Biochemist: A phenylalanine sits between a cysteine and a histidine on a loop of our target, a BFD-like [2Fe-2S]-binding domain-containing protein from Planctomycetota.

The target sequence is MKPDDNLCLCFHVSRRKVEQFIRVEQPRRASELSQCFGAGTGCGWCRPFLQRLFDSSQPDSESLPEPERYQSDRQDYRQQQSGER

The starting antibody Fv is VH: DVQLQESGPSLVKPSQTLSLTCSVTGDSVTSDEWSWIRKFPGNRLEYMGYVEADGETYYNPSLKSRISITRDTSKNQYYLDLNSVTTEDTATYYCANGYGEYWGQGTLVTVSA VL: DIVLTQSPATLSVTPGNSVSLSCRASQSVDSYFHWYQQKSHESPRLLIKAAYTLVSGIPSRFSGSGSGTDFTLSINSVETEDFGMYFCQQLDSPPKTFGGGTKLEIK

The two are predicted to dock like this:
Amino acid sequence: MKPDDNLCLCFHVSRRKVEQFIRVEQPRRASELSQCFGAGTGCGWCRPFLQRLFDSSQPDSESLPEPERYQSDRQDYRQQQSGER
Amino acid sequence: DVQLQESGPSLVKPSQTLSLTCSVTGDSVTSDEWSWIRKFPGNRLEYMGYVEADGETYYNPSLKSRISITRDTSKNQYYLDLNSVTTEDTATYYCANGYGEYWGQGTLVTVSA
Amino acid sequence: DIVLTQSPATLSVTPGNSVSLSCRASQSVDSYFHWYQQKSHESPRLLIKAAYTLVSGIPSRFSGSGSGTDFTLSINSVETEDFGMYFCQQLDSPPKTFGGGTKLEIK
Repeated sequence: MKPDDNLCLCFHVSRRKVEQFIRVEQPRRASELSQCFGAGTGCGWCRPFLQRLFDSSQPDSESLPEPERYQSDRQDYRQQQSGER
Repeated sequence: DVQLQESGPSLVKPSQTLSLTCSVTGDSVTSDEWSWIRKFPGNRLEYMGYVEADGETYYNPSLKSRISITRDTSKNQYYLDLNSVTTEDTATYYCANGYGEYWGQGTLVTVSA
Repeated sequence: DIVLTQSPATLSVTPGNSVSLSCRASQSVDSYFHWYQQKSHESPRLLIKAAYTLVSGIPSRFSGSGSGTDFTLSINSVETEDFGMYFCQQLDSPPKTFGGGTKLEIK
């Protein structure tokens, strides 16, 4: 996942915006990343990845999935949530 | 500055479909998550659903298949359709972005014979 | 669905006094949590985002605290413009449910 790729697909929040928010605002917990344009408050798919960037000493070097796989896995996640109803 | 404005009928008959429009200015309908929320008489708020920036939708299970949320990216609008309304659907309807920072003025819809 | 329980339902206060409004979630919502004010004939106004972050333009007499299940909105030295309804919202799990509201009224 490159800096301009979207990490939160619900709100179209790029990896770059999340990394910048972490650096500038220095949040105390991962859920405060929701202040970055609503990240993590949609379907919830991106939350594990938001946590990974939050926990990292160098977020820009974290290995995140490529956009095509990320989007495909999210669709599976959403379908499973609908089926579990 | 982001601004939202609801439009549509103020009176709908039972069993009909309630259809509302939210016009978005100052941002693209493809750049945020967009919600419909309603406030019943007695000040109870209900989250109805949303359309995501990529076009996927979520609907409150309490509304089941009665609700549809769609958008028109060329007009920068998104829409609410609520089927088979009853007098219990009488409420003020709001459009808002998903994080709740921007709200329309609200539109009262009365469902009455 | 996550249930948010607000208390008290109505809170009467003399201007100049301080108050606290409570919201309890039926399960942890971490800090995925908002406070809104709604005056008569107006749209909801976001006061506090992410449980404790004051929204730009909101007076500093408002503050939020808590995380998880128990949240408090505090108003230091209530002013006449503060009377109205207050709602909490969780954004942890869809549907993004609201509390039943607290009416803040003049004593």

Structural biologist: That is F11. All structures and outcomes here are computed, not measured. Numbering is sequential along each chain; HC and LC mark the binder's heavy and light chains, and other residues are the target's.

Biochemist: With the starting design as the reference, do HC D32Y and HC D54S cost us binding?

Structural biologist: Yes, predicted binding drops. In CDR-H1, tyrosine rests against F11, which aspartate only grazed. In CDR-H2, serine gives up the salt bridge to R74, a loss that may outweigh the aromatic contact.

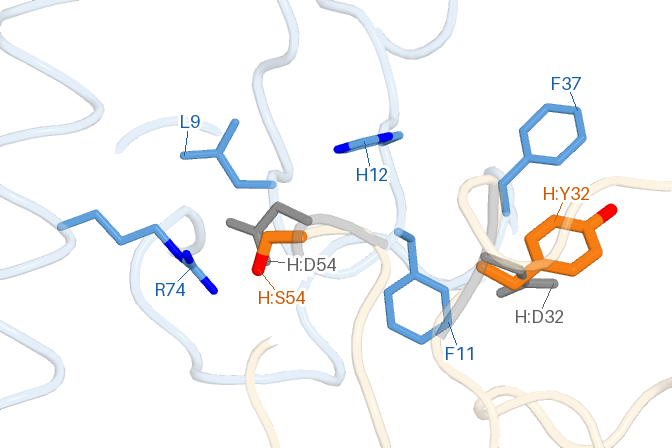
HC D32Y and HC D54S near F11, H12 and R74, with old side chains gray, new ones orange and target residues blue. Each close-up shows one of several predicted models, with close polar atoms joined by dashes; only those that persist from model to model count as bonds in the text.

Biochemist: Where does the mutant with HC E56I and HC Y99F land?

Structural biologist: Below the reference in predicted binding. Isoleucine in CDR-H2 loses glutamate's close contact with R78. Phenylalanine in CDR-H3 still lies against S34, Q35, G38 and T41, but has no hydroxyl to hydrogen-bond with S34. Either loss of polarity could matter.

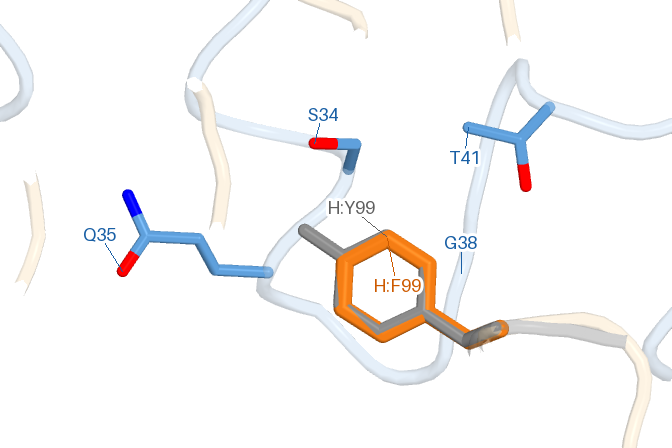
HC Y99F with S34, Q35, G38 and T41.

Biochemist: Is LC K96R worse at binding than the reference?

Structural biologist: Yes, it is predicted to be worse. Both side chains reach from CDR-L3 to hydrogen-bond with the T41 backbone, so the contacts don't explain it.

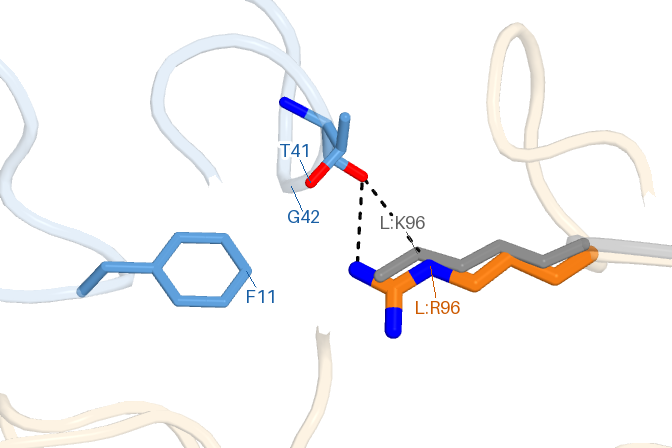
LC K96R with F11, T41 and G42.

Biochemist: What do HC D32N and LC S31V do to the complex?

Structural biologist: They strengthen it in the model, and this mutant becomes the reference. Asparagine, like aspartate, only brushes C10 and F11. Valine in CDR-L1 trades a hydrogen bond to target S31 for close contact with that residue and R29. Better packing or the removed charge could be responsible.

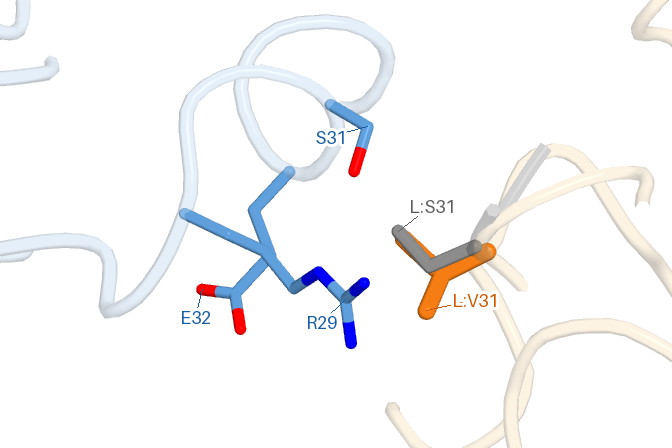
LC S31V with target R29, S31 and E32.

Biochemist: How do HC E33L and HC Y58D affect affinity?

Structural biologist: Predicted affinity increases, so both carry forward. Leucine in CDR-H1 keeps the F11 contact and adds C10, plausibly suiting this nonpolar patch better than a carboxylate. In CDR-H2, an aspartate pairs with R85 where tyrosine had no steady partner. Their contributions can't be separated.

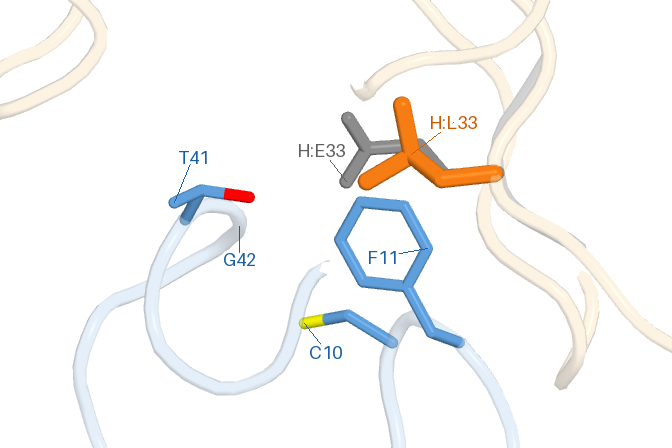
HC E33L with C10, F11, T41 and G42.

Biochemist: With LC Y32F and LC P94T, is the binder less sticky?

Structural biologist: Yes, less sticky in the prediction. The CDR-L1 ring still meets S31, S34, T41 and R47 without its hydroxyl. In CDR-L3, threonine loses proline's contact with R85 and only skims G42; it may also loosen the loop.

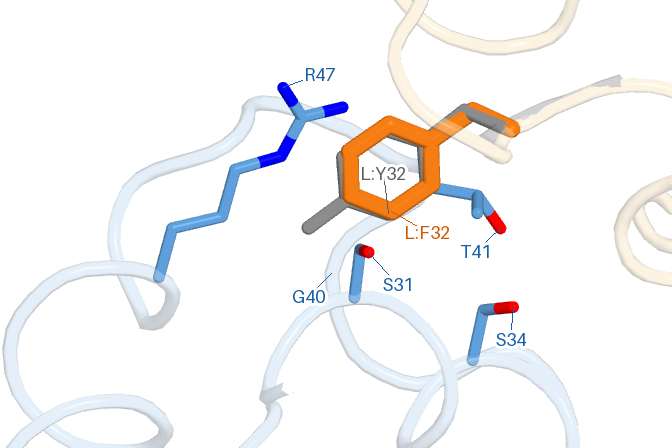
LC Y32F with target S31, S34, T41 and R47.

Biochemist: Is there a cost to HC D54W with LC A50H?

Structural biologist: Yes, a large loss of predicted binding. Tryptophan leans on L9 and Q71 but forfeits the R74 salt bridge. In CDR-L2, alanine touched only Q35; histidine also reaches E32 and hydrogen-bonds to S34. Meanwhile, other LC contacts with R29, S31 and E32 disappear, suggesting that the added bulk shifts the fit.

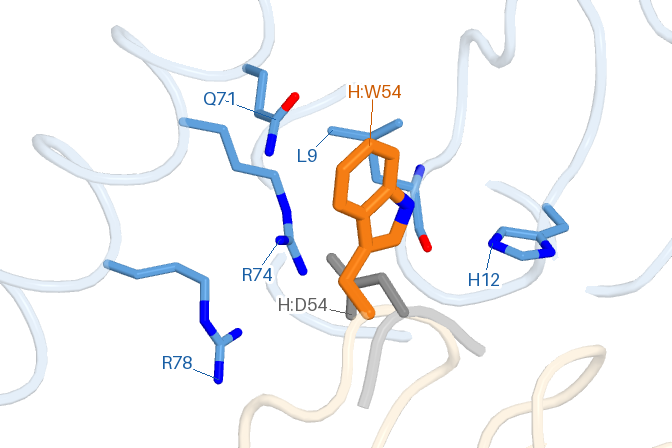
HC D54W with L9, H12, Q71 and R74.

Biochemist: Where does LC K96R land against the present reference?

Structural biologist: On par in predicted binding, so lysine stays. Arginine keeps its bond to the T41 backbone and adds another to that residue, while HC Y99 loses its T41 contact. These changes may cancel.

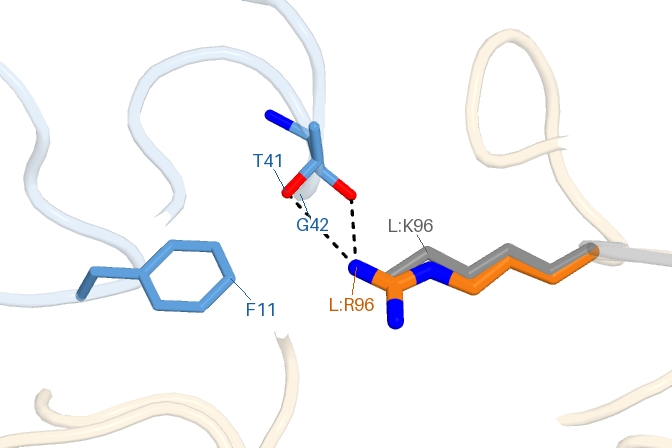
LC K96R beside F11, T41 and G42.

Biochemist: Is the mutant with HC G98D and LC D30T a worse binder?

Structural biologist: Yes, far worse by prediction. Threonine in CDR-L1 loses aspartate's salt bridge to R29 and hydrogen bond to S31. In CDR-H3, glycine grazed F11, and aspartate merely grazes T41. HC A53 also lets go of C10, F11 and H12, so the disruption extends beyond the edits.

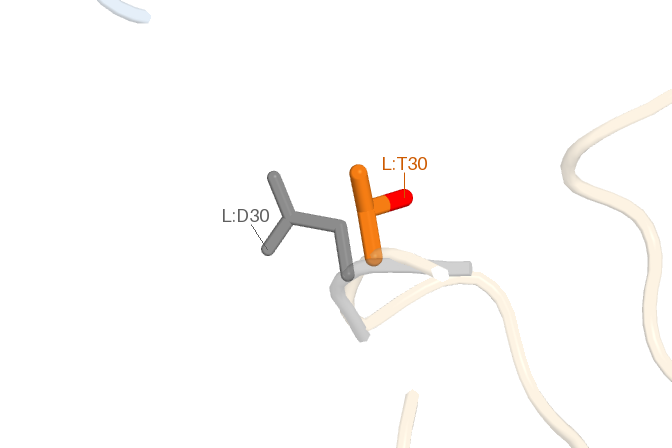
LC D30T, with the old binder laid onto the new pose and no target residue near enough to draw.

Biochemist: What does HC E52D do to the strength of the complex?

Structural biologist: It strengthens the modelled complex and gives us a new reference. This CDR-H2 acid keeps its C10 contact and R74 salt bridge, but no longer pairs with R78. The shorter side chain may seat the loop better: HC D54 now also hydrogen-bonds to H12.

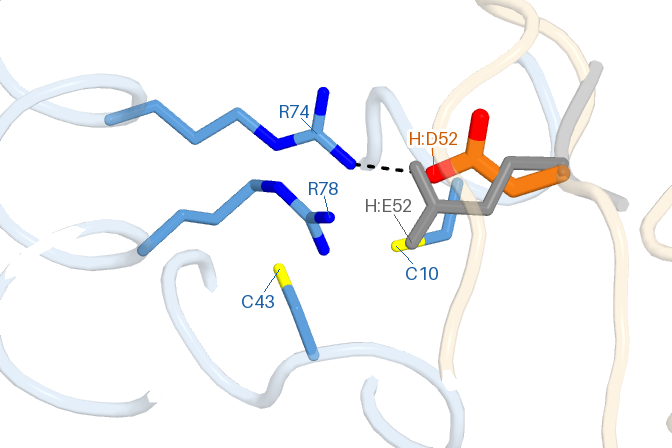
HC E52D with C10, C43, R74 and R78.

Biochemist: What is the effect of LC K49T on affinity?

Structural biologist: Nothing discernible in the prediction, so the reference stands. This framework lysine lies against Q35, and threonine hydrogen-bonds to it instead, apparently an even trade.

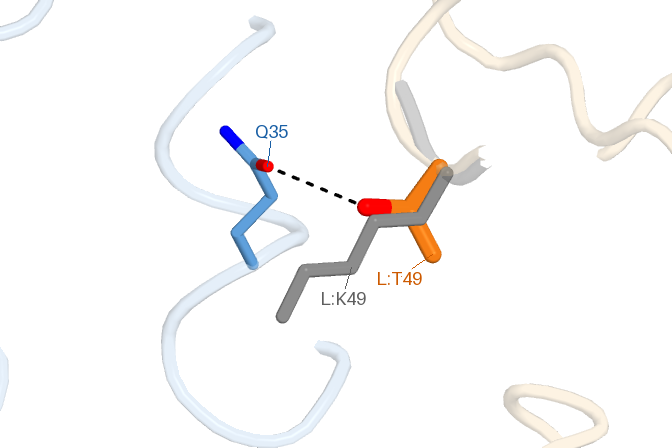
LC K49T with Q35.

Biochemist: Do HC Y99S and LC Y32F make the binder less sticky?

Structural biologist: Yes, predicted binding weakens. Phenylalanine again preserves its contacts. Serine is too short to replace the ring, losing the hydrogen bonds to S34 and Q35 and the contacts with G38 and T41. That looks the likelier cause.

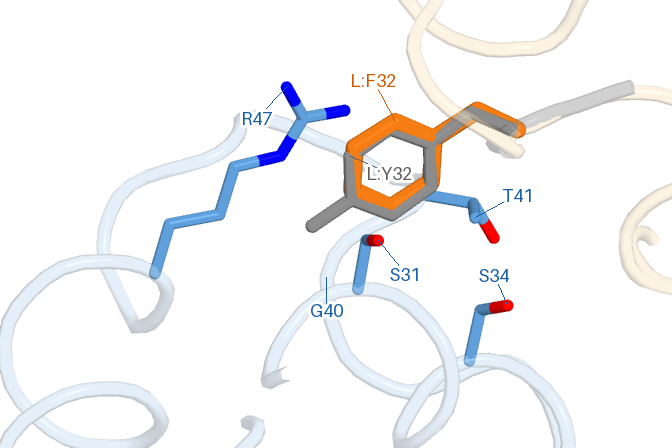
LC Y32F beside target S31, S34, T41 and R47.

Biochemist: Do we give up binding with HC D54Q and LC L91P?

Structural biologist: Yes, according to the model. Glutamine hydrogen-bonds to L9, H12 and Q71, but being neutral, it cannot keep the R74 salt bridge. Proline in CDR-L3 still touches T41, yet the backbone bond to R47 goes. HC A53 also slips off F11, and HC Y99 off T41.

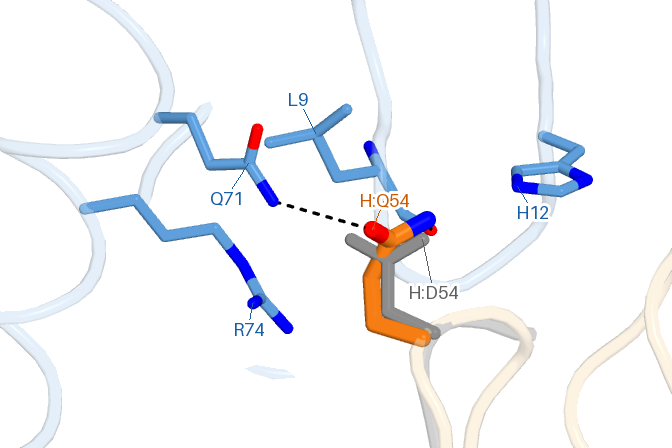
HC D54Q with L9, H12, Q71 and R74.

Biochemist: Where do HC D54S and LC Y32W put us?

Structural biologist: Far below the reference in predicted binding. Serine bonds to H12 and the L9 backbone, leaving R74 without that salt bridge. Tryptophan keeps S31 and R47 and reaches G40, but loses S34 and T41, perhaps because the larger ring sits differently.

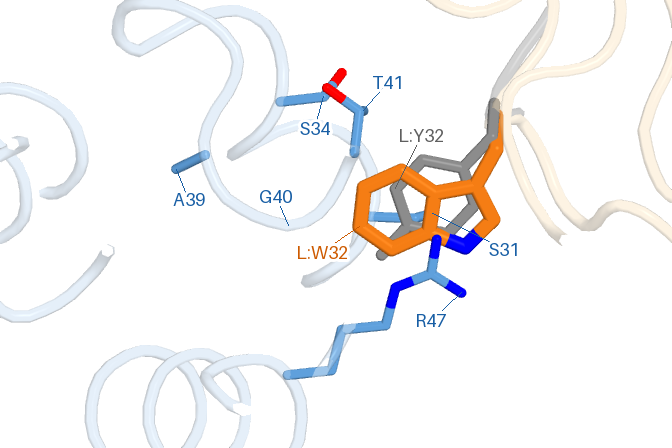
LC Y32W with target S31, S34, G40, T41 and R47.

Biochemist: Is the mutant with LC V31M and LC Y32W worse at binding?

Structural biologist: Yes, it is computed to be worse. Tryptophan here keeps all of tyrosine's partners and adds G40. Methionine retains R29 but loses valine's contacts with S31 and E32, and LC P94 leaves R85. A compact, branched side chain may fit better than a long, flexible one.

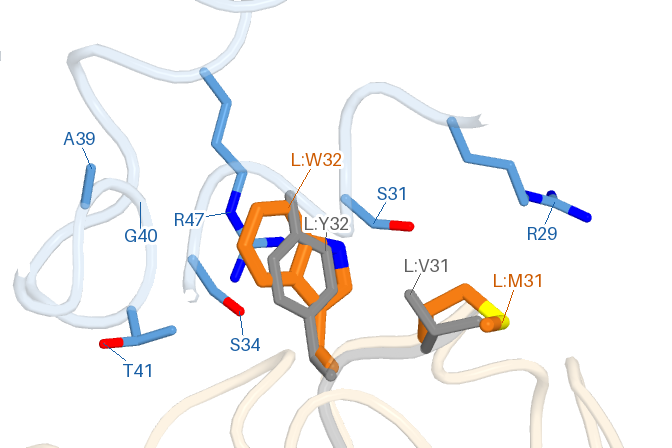
LC V31M and LC Y32W with target R29, S31, S34, G40 and R47.

Biochemist: Which design comes out best overall?

Structural biologist: The one carrying HC D32N, E33L, E52D and Y58D with LC S31V. It is predicted to bind far better than the start, and its modelled interface is confident.

Its sequence is VH: DVQLQESGPSLVKPSQTLSLTCSVTGDSVTSNLWSWIRKFPGNRLEYMGYVDADGETDYNPSLKSRISITRDTSKNQYYLDLNSVTTEDTATYYCANGYGEYWGQGTLVTVSA VL: DIVLTQSPATLSVTPGNSVSLSCRASQSVDVYFHWYQQKSHESPRLLIKAAYTLVSGIPSRFSGSGSGTDFTLSINSVETEDFGMYFCQQLDSPPKTFGGGTKLEIK

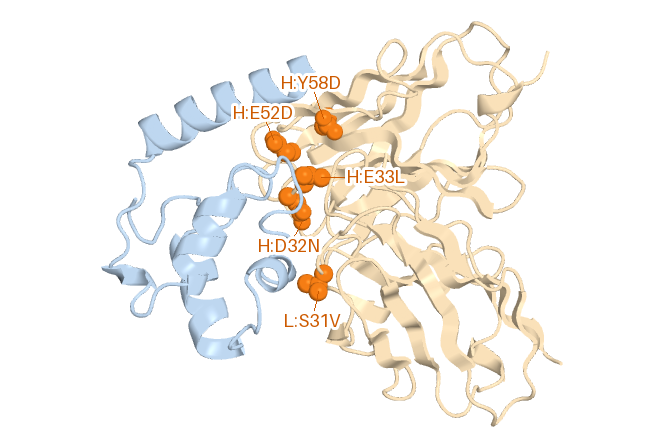
The whole final complex, target pale blue and binder pale orange, with side chains that differ from the start as orange spheres.

Biochemist: So what does this target want from a binder?

Structural biologist: The predictions favor acids facing its arginines: HC D52 and D54 at R74, HC E56 at R78, HC D58 at R85, LC D30 at R29 and LC D92 at R47. They favor modest nonpolar side chains at HC L33 and A53 against F11, and at LC V31 against target R29, S31 and E32. Tyrosines at HC 99 and LC 32 cover S34 and T41, with LC K96 bonding to the T41 backbone.

They discourage removing the charge at HC 54 or LC 30, replacing either tyrosine, and adding bulk at LC 50, though those edits all come in pairs, so individual blame is inferred. Extra contacts alone are a poor guide: the shorter acid at HC 52 gives up a salt bridge and still improves predicted binding.